Fitting a nanobody to the phosphorylation site of HPr

The chemical problem at this site is to cover exposed greasy side chains while also satisfying the polar groups beside them. Our target is HPr, the phosphocarrier protein of the sugar phosphotransferase system, from Bacillota. Around its phosphorylation site, helices presenting methionine, phenylalanine and valine meet strands that offer backbone groups and acidic side chains.

The target sequence is: MVKRNIVLGNVANVQEFNRICGHMDFDVDLAQGKYLVDAKSIMGIFSLDMEKPLELCANTNDEALIDEKFKAFIQ

The starting nanobody is: QVQLQESGGGLVQPGSSLRLSCAASGFDFEDYPMHWVRQAPGKGPEWVSSISSKGSIKNYATSVKGRFSISRDNPSKTLYLQMNSLRPEDSAVYYCARYEPREPGSRSKNKDYRGQGTQVTVSS

Modelled complex:
């Protein structure tokens, strides 16, 4: 599992982030505090506070893929 | 039992306004963010708007921003969508929805709840 800290900040970033997640062949979750949501669900993402840091949790061992695809959001 | 019931749809002309309502029961409505999604015939679901549990954070799809306004009344357990300047492309069945986050470390699927929907048709 690859984990990275991200910030989304606005609706445009959420929509691009969600589009990228939809192309991943593995599960991608977002964690914030006590909450875990499916990053492939736009409703899940908007159930969190997107102006605060989120933790990307990708069910893969491919760190290079995650750093490449999610580069724009990683802190 | 979680129940969501949408109402307020109808057949209107372009440029018209409609106000959708969603009556919620069977859960502590005030503790959950709520969402509107819509689905046109032959298309997949499209997210429209979201509102935080307290109502302080509101988000809109770019296609509706500036025309639609989401609100909630927690004492009456009711979610609203004010739709202004309606266009033919807004024609769809509109659903209110609740998304259930998981706890950290959970492998369970997230749960989505929605009602039966209310039809909005914008036609000249």
């Amino acid at each position: 599992m690859v984990k990275r800290n991200i910030v989304l900040g606005n609706v445009a970033n959420v929509q691009e982030f969600n589009r990228i997640c939809g192309h991943m062949d593995f599960d991608v979750d977002l964690a914030q505090g006590k909450y875990l949501v499916d990053a492939k669900s736009i409703m899940g993402i908007f159930s969190l506070d997107m102006e605060k840091p989120l933790e990307l949790c990708a069910n893969t061992n491919d760190e290079a893929l995650i750093d490449e695809k999610f580069k724009a959001f990683i802190q | 039992q979680v129940q969501l019931q949408e109402s307020g749809g109808g057949l209107v002309q372009p440029g018209s306004s409609l106000r959708l309502s969603c009556a919620a029961s069977g859960f502590d409505f005030e503790d959950y963010p709520m969402h509107w999604v819509r689905q046109a015939p032959g298309k997949g679901p499209e997210w429209v708007s979201s509102i935080s549990s307290k109502g302080s954070i509101k988000n809109y799809a770019t296609s509706v921003k500036g025309r639609f306004s989401i609100s909630r009344d927690n004492p009456s357990k009711t979610l609203y969508l004010q739709m202004n300047s309606l266009r033919p492309e807004d024609s769809a069945v509109y659903y209110c929805a609740r998304y259930e986050p998981r706890e950290p470390g959970s492998r369970s699927k997230n749960k989505d709840y929605r009602g039966q929907g209310t039809q909005v048709t914008v036609s000249s």

Every structure and binding outcome here is computed, and none is measured. Numbering runs sequentially along each chain, not by an antibody scheme. Each mutant is made from the best design so far, which we call the parent sequence.

1. We begin with H35W in CDR1, where His35 rests against target Met43 and Phe46 and hydrogen-bonds to Ser47. Benchmarked against the parent sequence, the mutant ranks far lower for predicted binding. No reliable pose emerges, so we can only infer that the indole is too large for this space.

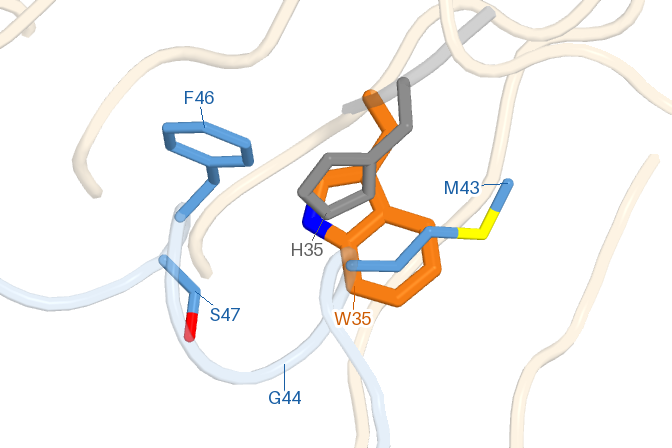
H35W is shown with the old side chain gray, the new one orange, and target Met43, Gly44, Phe46 and Ser47 blue. Dashes in these pictures mark polar contacts in a single prediction; only those that persist from model to model count as bonds in the text.

2. D112E lengthens a CDR3 aspartate that only grazes target Met43. The predicted affinity, set against the parent sequence, comes out ahead. Glu112 now lies against Met43, probably because the extra methylene adds reach while keeping the charge. We carry D112E forward.

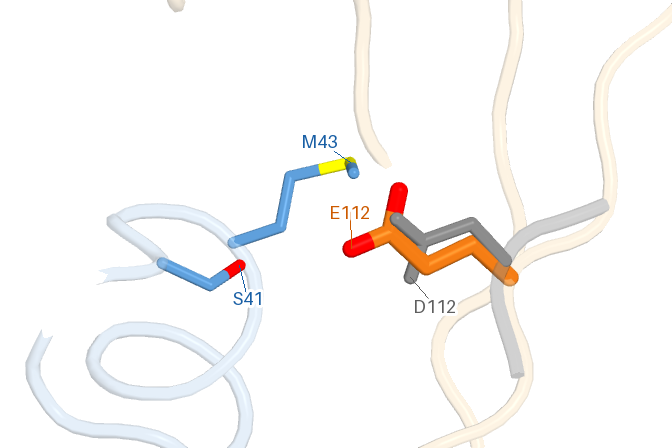
D112E is shown beside target Ser41 and Met43.

3. Y99L+N110V changes two CDR3 residues. Tyr99 covers target Val37, Met43 and Gly44 and hydrogen-bonds to the Asp38 backbone, while Asn110 bonds to the backbone of target Leu36 and Asp38. In the modeled complex, the mutant binds less favorably than the parent sequence. Leu99 reaches only Met43, and Val110 touches Val37. Neither side chain can hydrogen-bond, a loss that seems to outweigh a new salt bridge from binder Arg107 to target Asp29.

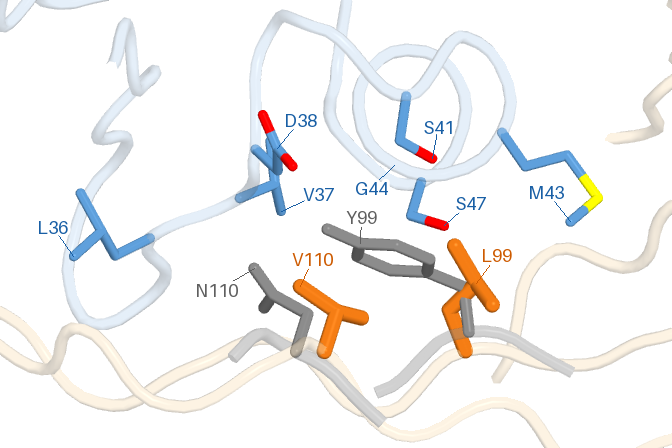
Y99L+N110V is shown with target Leu36, Val37, Asp38, Met43 and Gly44.

4. Y99W+R102N replaces that same tyrosine along with Arg102 of CDR3, which forms a salt bridge with target Asp29 and meets Leu36 through both packing and a backbone-to-backbone hydrogen bond. When this pair is modeled, it appears to impair binding severely. No dependable pose is found. Added bulk and lost charge are both plausible causes, and this mutant cannot separate them.

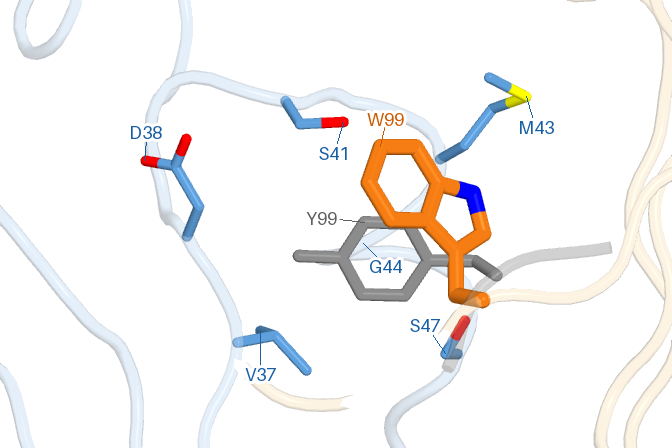
The Y99W substitution is shown with target Val37, Asp38, Met43 and Gly44.

5. N59Y takes us to CDR2, where Asn59 sits against target Val11 and Phe46. If you make this substitution, predicted binding goes up. Tyr59 keeps both contacts and adds target Met50, so the ring probably covers this nonpolar patch better than a small amide does. N59Y joins the parent sequence.

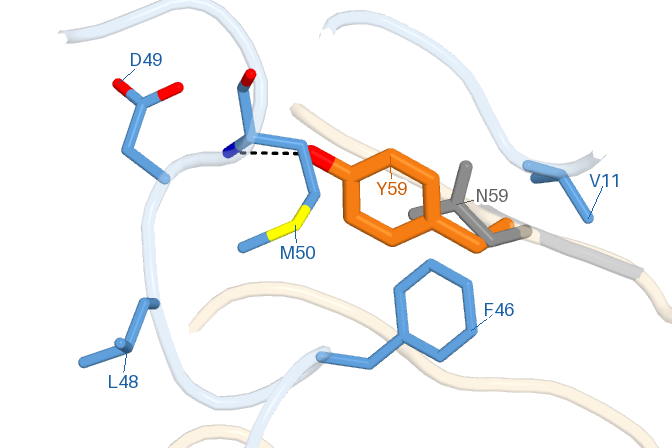
N59Y is shown with target Val11, Phe46 and Met50.

6. Y59N+P101I takes that tyrosine off target Val11, Phe46 and Met50, and replaces a CDR3 proline lying on target Tyr35 and Val37. Assessed for binding, the mutant is predicted to hold less strongly than the parent sequence. Ile101 adds target Ser47, but Asn59 gives up Met50. Undoing the earlier gain is the likely cost, although the isoleucine's effect is not isolated.

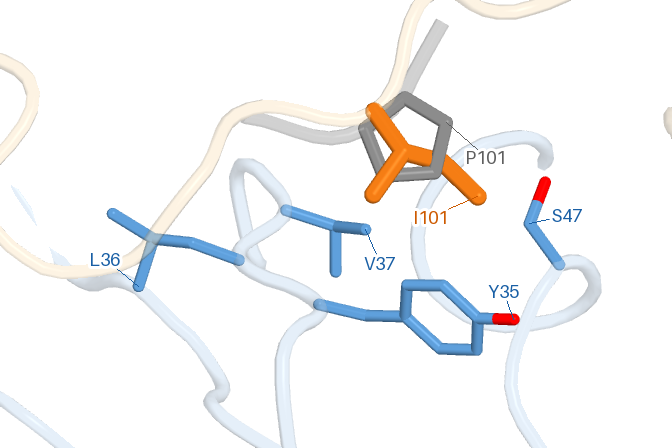
The P101I substitution is shown with target Tyr35, Val37 and Ser47.

7. Y99G+R102H changes the tyrosine spanning target Val37, Asp38, Met43 and Gly44, and the arginine that meets Asp29 and Leu36. Against the parent sequence, it ranks far lower for computed binding. Gly99 has no stable contact, His102 merely brushes target Tyr35, and binder Pro101 loses its packing too. Together the substitutions seem to unseat this stretch of CDR3.

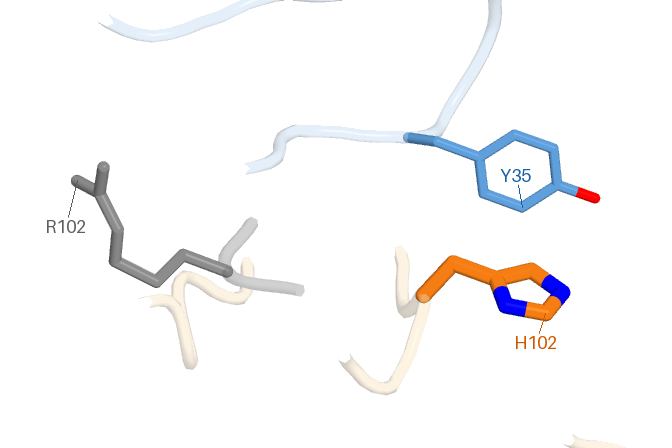
The R102H substitution is shown near target Tyr35, with the old binder laid onto the new pose.

8. Y99H puts a smaller ring where the tyrosine bonds to the backbone of target Asp38. The expected affinity comes out behind that of the parent sequence. His99 still touches target Val37, Met43 and Gly44, but the hydrogen bond is gone, which suggests that packing is only part of the tyrosine's contribution.

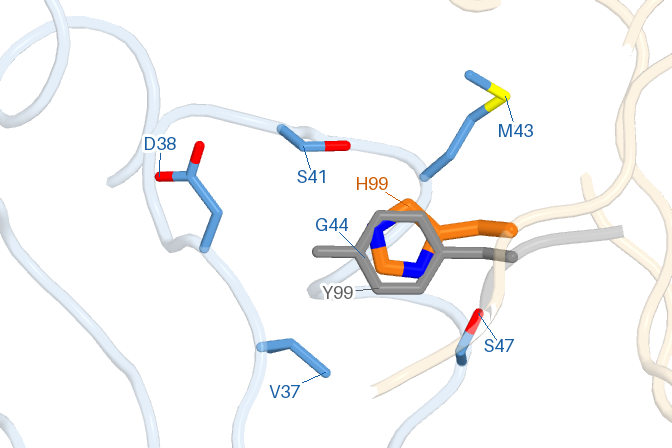
Y99H is shown with target Val37, Asp38, Met43 and Gly44.

9. S50M+R102N alters a CDR2 serine that skims target Phe46, and the arginine paired with target Asp29. In the computed complex, the mutant binds less favorably than the parent sequence. The new methionine still only skims Phe46, and Asn102 bonds to the target Leu36 backbone but has no salt bridge. Binder Pro33 and His35 also lose target Ser47, so either substitution could be responsible.

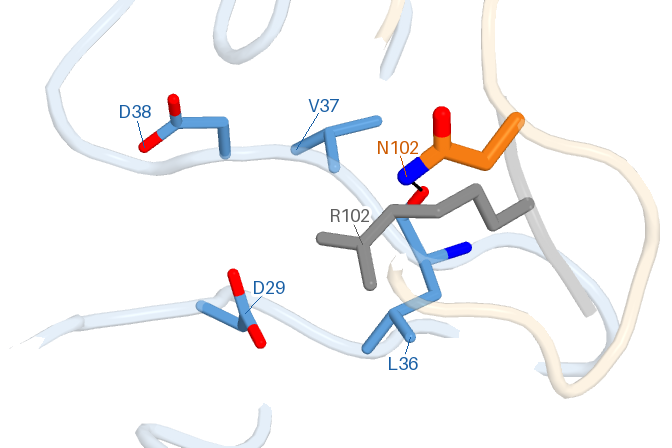
The R102N substitution is shown with target Asp29, Leu36, Val37 and Asp38.

10. N110V, now alone, replaces the amide that bonds to the backbone of target Leu36 and Asp38. As modeled, it appears to leave binding about unchanged. Val110 leans on Asp38, while binder Pro101 and Pro104 lose touch with target Val37 and Lys34, respectively. The amide's bonds therefore look dispensable, which points to Y99L as the likelier cost in the third mutant.

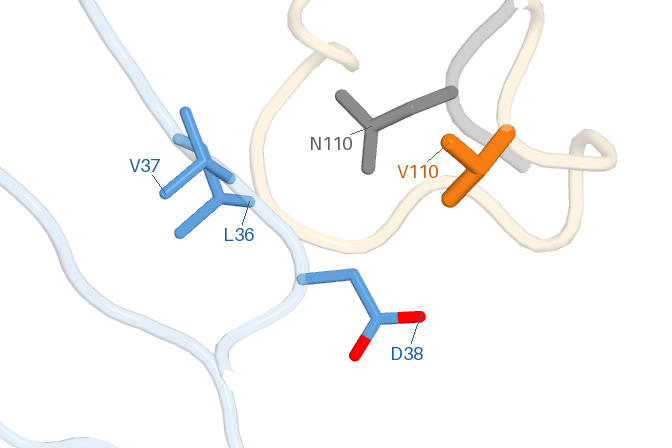
N110V is shown with target Leu36, Val37 and Asp38.

11. P101L exchanges the proline on target Tyr35 and Val37 for leucine. If you make this change, predicted binding more or less stays put. Leu101 keeps only Tyr35, while binder Tyr99 picks up target Ser41, perhaps an even trade.

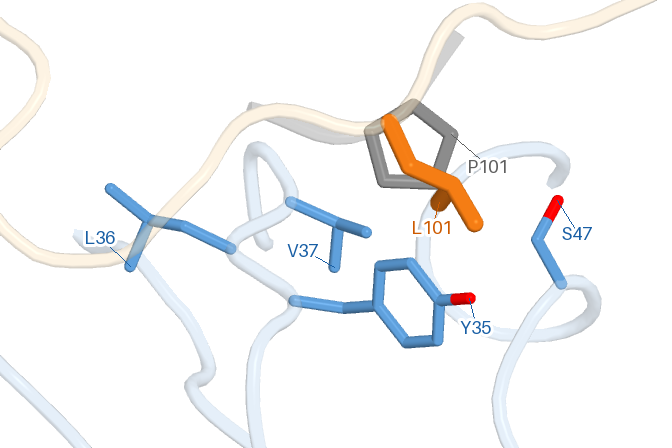
P101L is shown with target Tyr35, Leu36, Val37 and Ser47.

12. Y59L+Y99Q replaces two tyrosines, one on target Val11, Phe46 and Met50, the other on Val37, Met43 and Gly44. The mutant is predicted to bind much less strongly than the parent sequence. There is no trustworthy pose to read, but removing both rings plausibly leaves too little nonpolar surface covered.

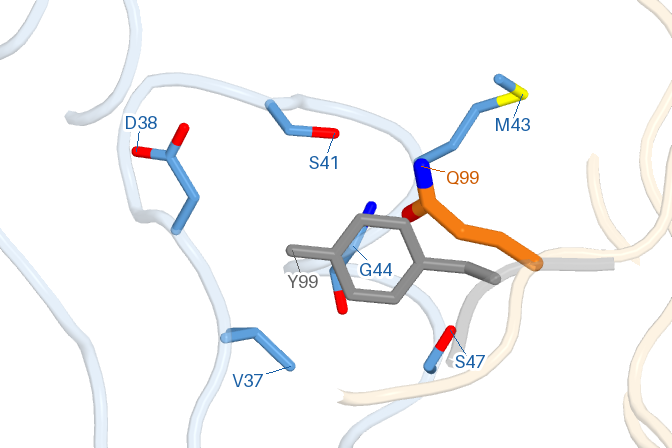
The Y99Q substitution is shown with target Val37, Asp38, Met43 and Gly44.

13. Y99W by itself enlarges the ring that covers target Val37, Met43 and Gly44 and bonds to Asp38. Benchmarked against the parent sequence, it ranks far lower for predicted binding. Trp99 retains Met43 and Gly44 but loses Val37 and the hydrogen bond. Aromatic character alone seems insufficient without the tyrosine's shape and hydroxyl.

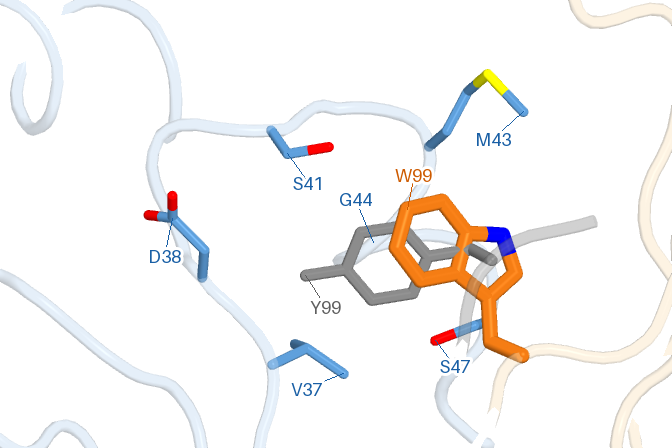
Y99W is shown with target Val37, Asp38, Met43 and Gly44.

14. Y99N puts a short amide in place of that ring between target Val37 and Met43. Its computed affinity comes out behind that of the parent sequence. Asn99 touches only Met43, and is presumably too short to reach the target Asp38 backbone.

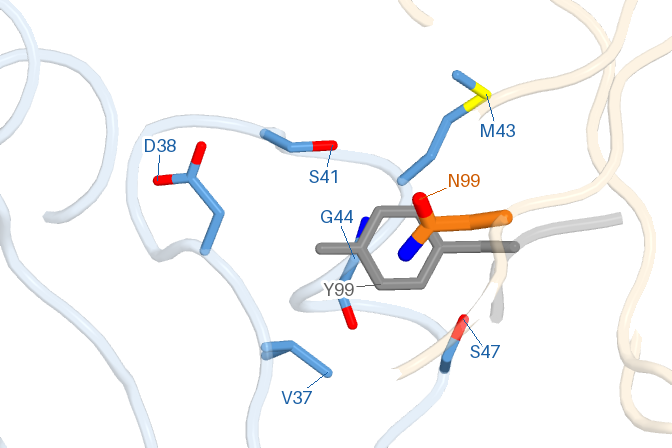
Y99N is shown with target Val37, Asp38, Ser41 and Met43.

15. S50K places a long, charged side chain where the serine lightly touches target Phe46. In the modeled complex, it binds far less favorably than the parent sequence. Lys50 lies against Phe46 and bonds to its backbone, and binder Thr62 gains target Ala12 and Gln15. However, binder Pro33 loses target Ser47, and His35 loses its Ser47 bond and its Phe46 contact. The lysine may shift the binder at the expense of CDR1.

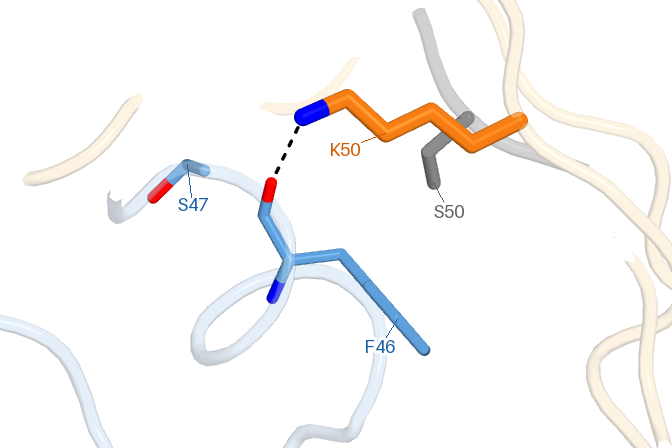
S50K is shown with target Phe46 and Ser47.

16. P101F brings an aromatic ring to the proline's place on target Tyr35 and Val37. When modeled, it appears to leave binding essentially unaffected. Phe101 keeps both contacts and extends to target Ser47 and Leu48. The contacts do not explain why wider coverage brings no gain.

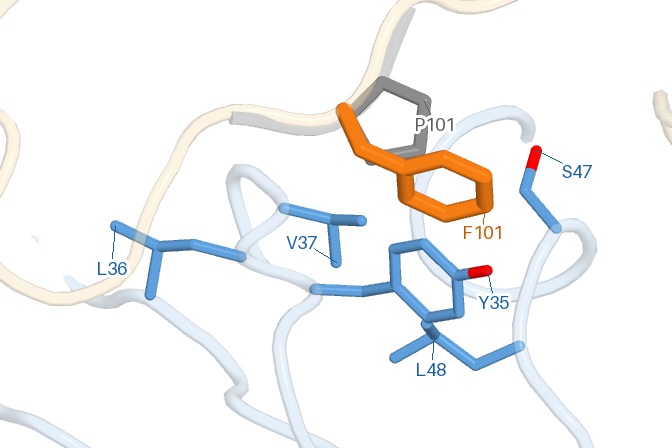
P101F is shown with target Tyr35, Val37, Ser47 and Leu48.

17. Y99Q alone substitutes a longer amide for the tyrosine on target Val37, Met43 and Gly44. If you make it, predicted binding drops sharply. Gln99 bonds to target Ser41 and the Gly44 backbone, but the ring's packing and its Asp38 bond are lost, and binder Pro101 leaves Val37. The new polar contacts apparently cannot compensate.

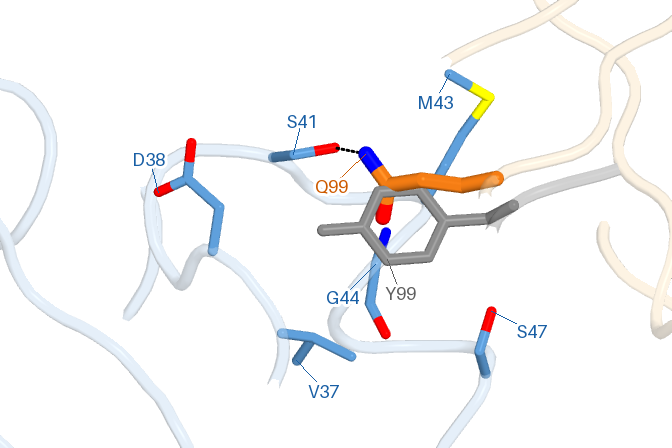
Y99Q is shown with target Val37, Asp38, Ser41, Met43 and Gly44.

18. I57V+P101Y shortens a CDR2 isoleucine that just reaches target Asp49, and replaces the proline on target Tyr35 and Val37. Assessed for binding, the mutant is predicted to hold more strongly than the parent sequence. Val57 makes no lasting contact. Tyr101 covers the same residues as the phenylalanine did and adds a hydrogen bond to the target Ser47 backbone. That bond is a plausible explanation, but neither substitution is tested alone. We carry both forward.

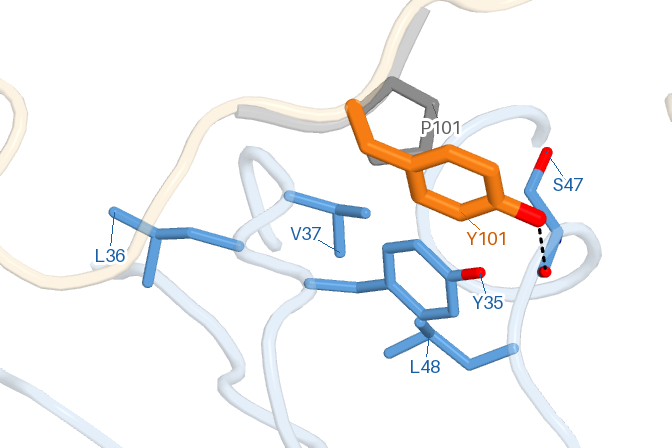
The P101Y substitution is shown with target Tyr35, Val37, Ser47 and Leu48.

19. E103D shortens a CDR3 glutamate in glancing contact with target Lys34 and Leu36. The predicted affinity, set against the parent sequence, comes out about even. Asp103 is just as peripheral, which probably explains the indifference, and the parent sequence keeps its glutamate.

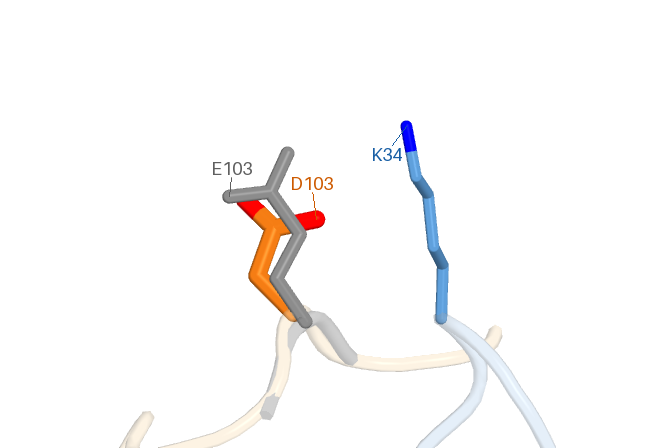
E103D is shown beside target Lys34.

The best design overall carries I57V+N59Y+P101Y+D112E. Its predicted binding is far better than that of the start, with moderate confidence in the modeled interface.

Its sequence is: QVQLQESGGGLVQPGSSLRLSCAASGFDFEDYPMHWVRQAPGKGPEWVSSISSKGSVKYYATSVKGRFSISRDNPSKTLYLQMNSLRPEDSAVYYCARYEYREPGSRSKNKEYRGQGTQVTVSS

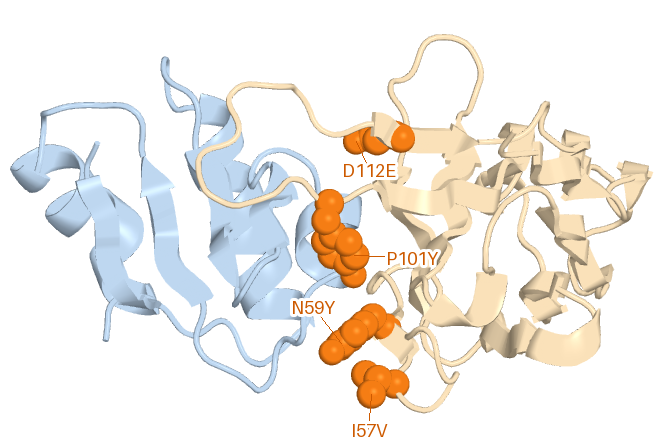
The whole final complex is shown with the target pale blue, the binder pale orange, and the side chains that differ from the start as orange spheres.

So what does this target want from a binder? The predictions favor tyrosine at binder position 99, where it covers target Val37, Met43 and Gly44 and bonds to the Asp38 backbone. They also favor tyrosine at 59, over target Val11, Phe46 and Met50, and glutamate at 112, which touches target Met43 and, in the final model, bonds to Ser41. Tyrosine at 101 is favored in the company of Val57, whereas leucine or phenylalanine there brings no gain.

Around these, the favored design keeps His35 bonded to target Ser47 and Arg102 paired with target Asp29, although the arginine is never changed alone. The binder's framework Val37 and Trp47 supply further nonpolar contact and go untested, while positions 103 and 110 tolerate the single changes tried. The predictions argue against replacing Tyr99, putting tryptophan at 35, or placing a long side chain at 50, where both mutants lose CDR1 contacts with target Ser47.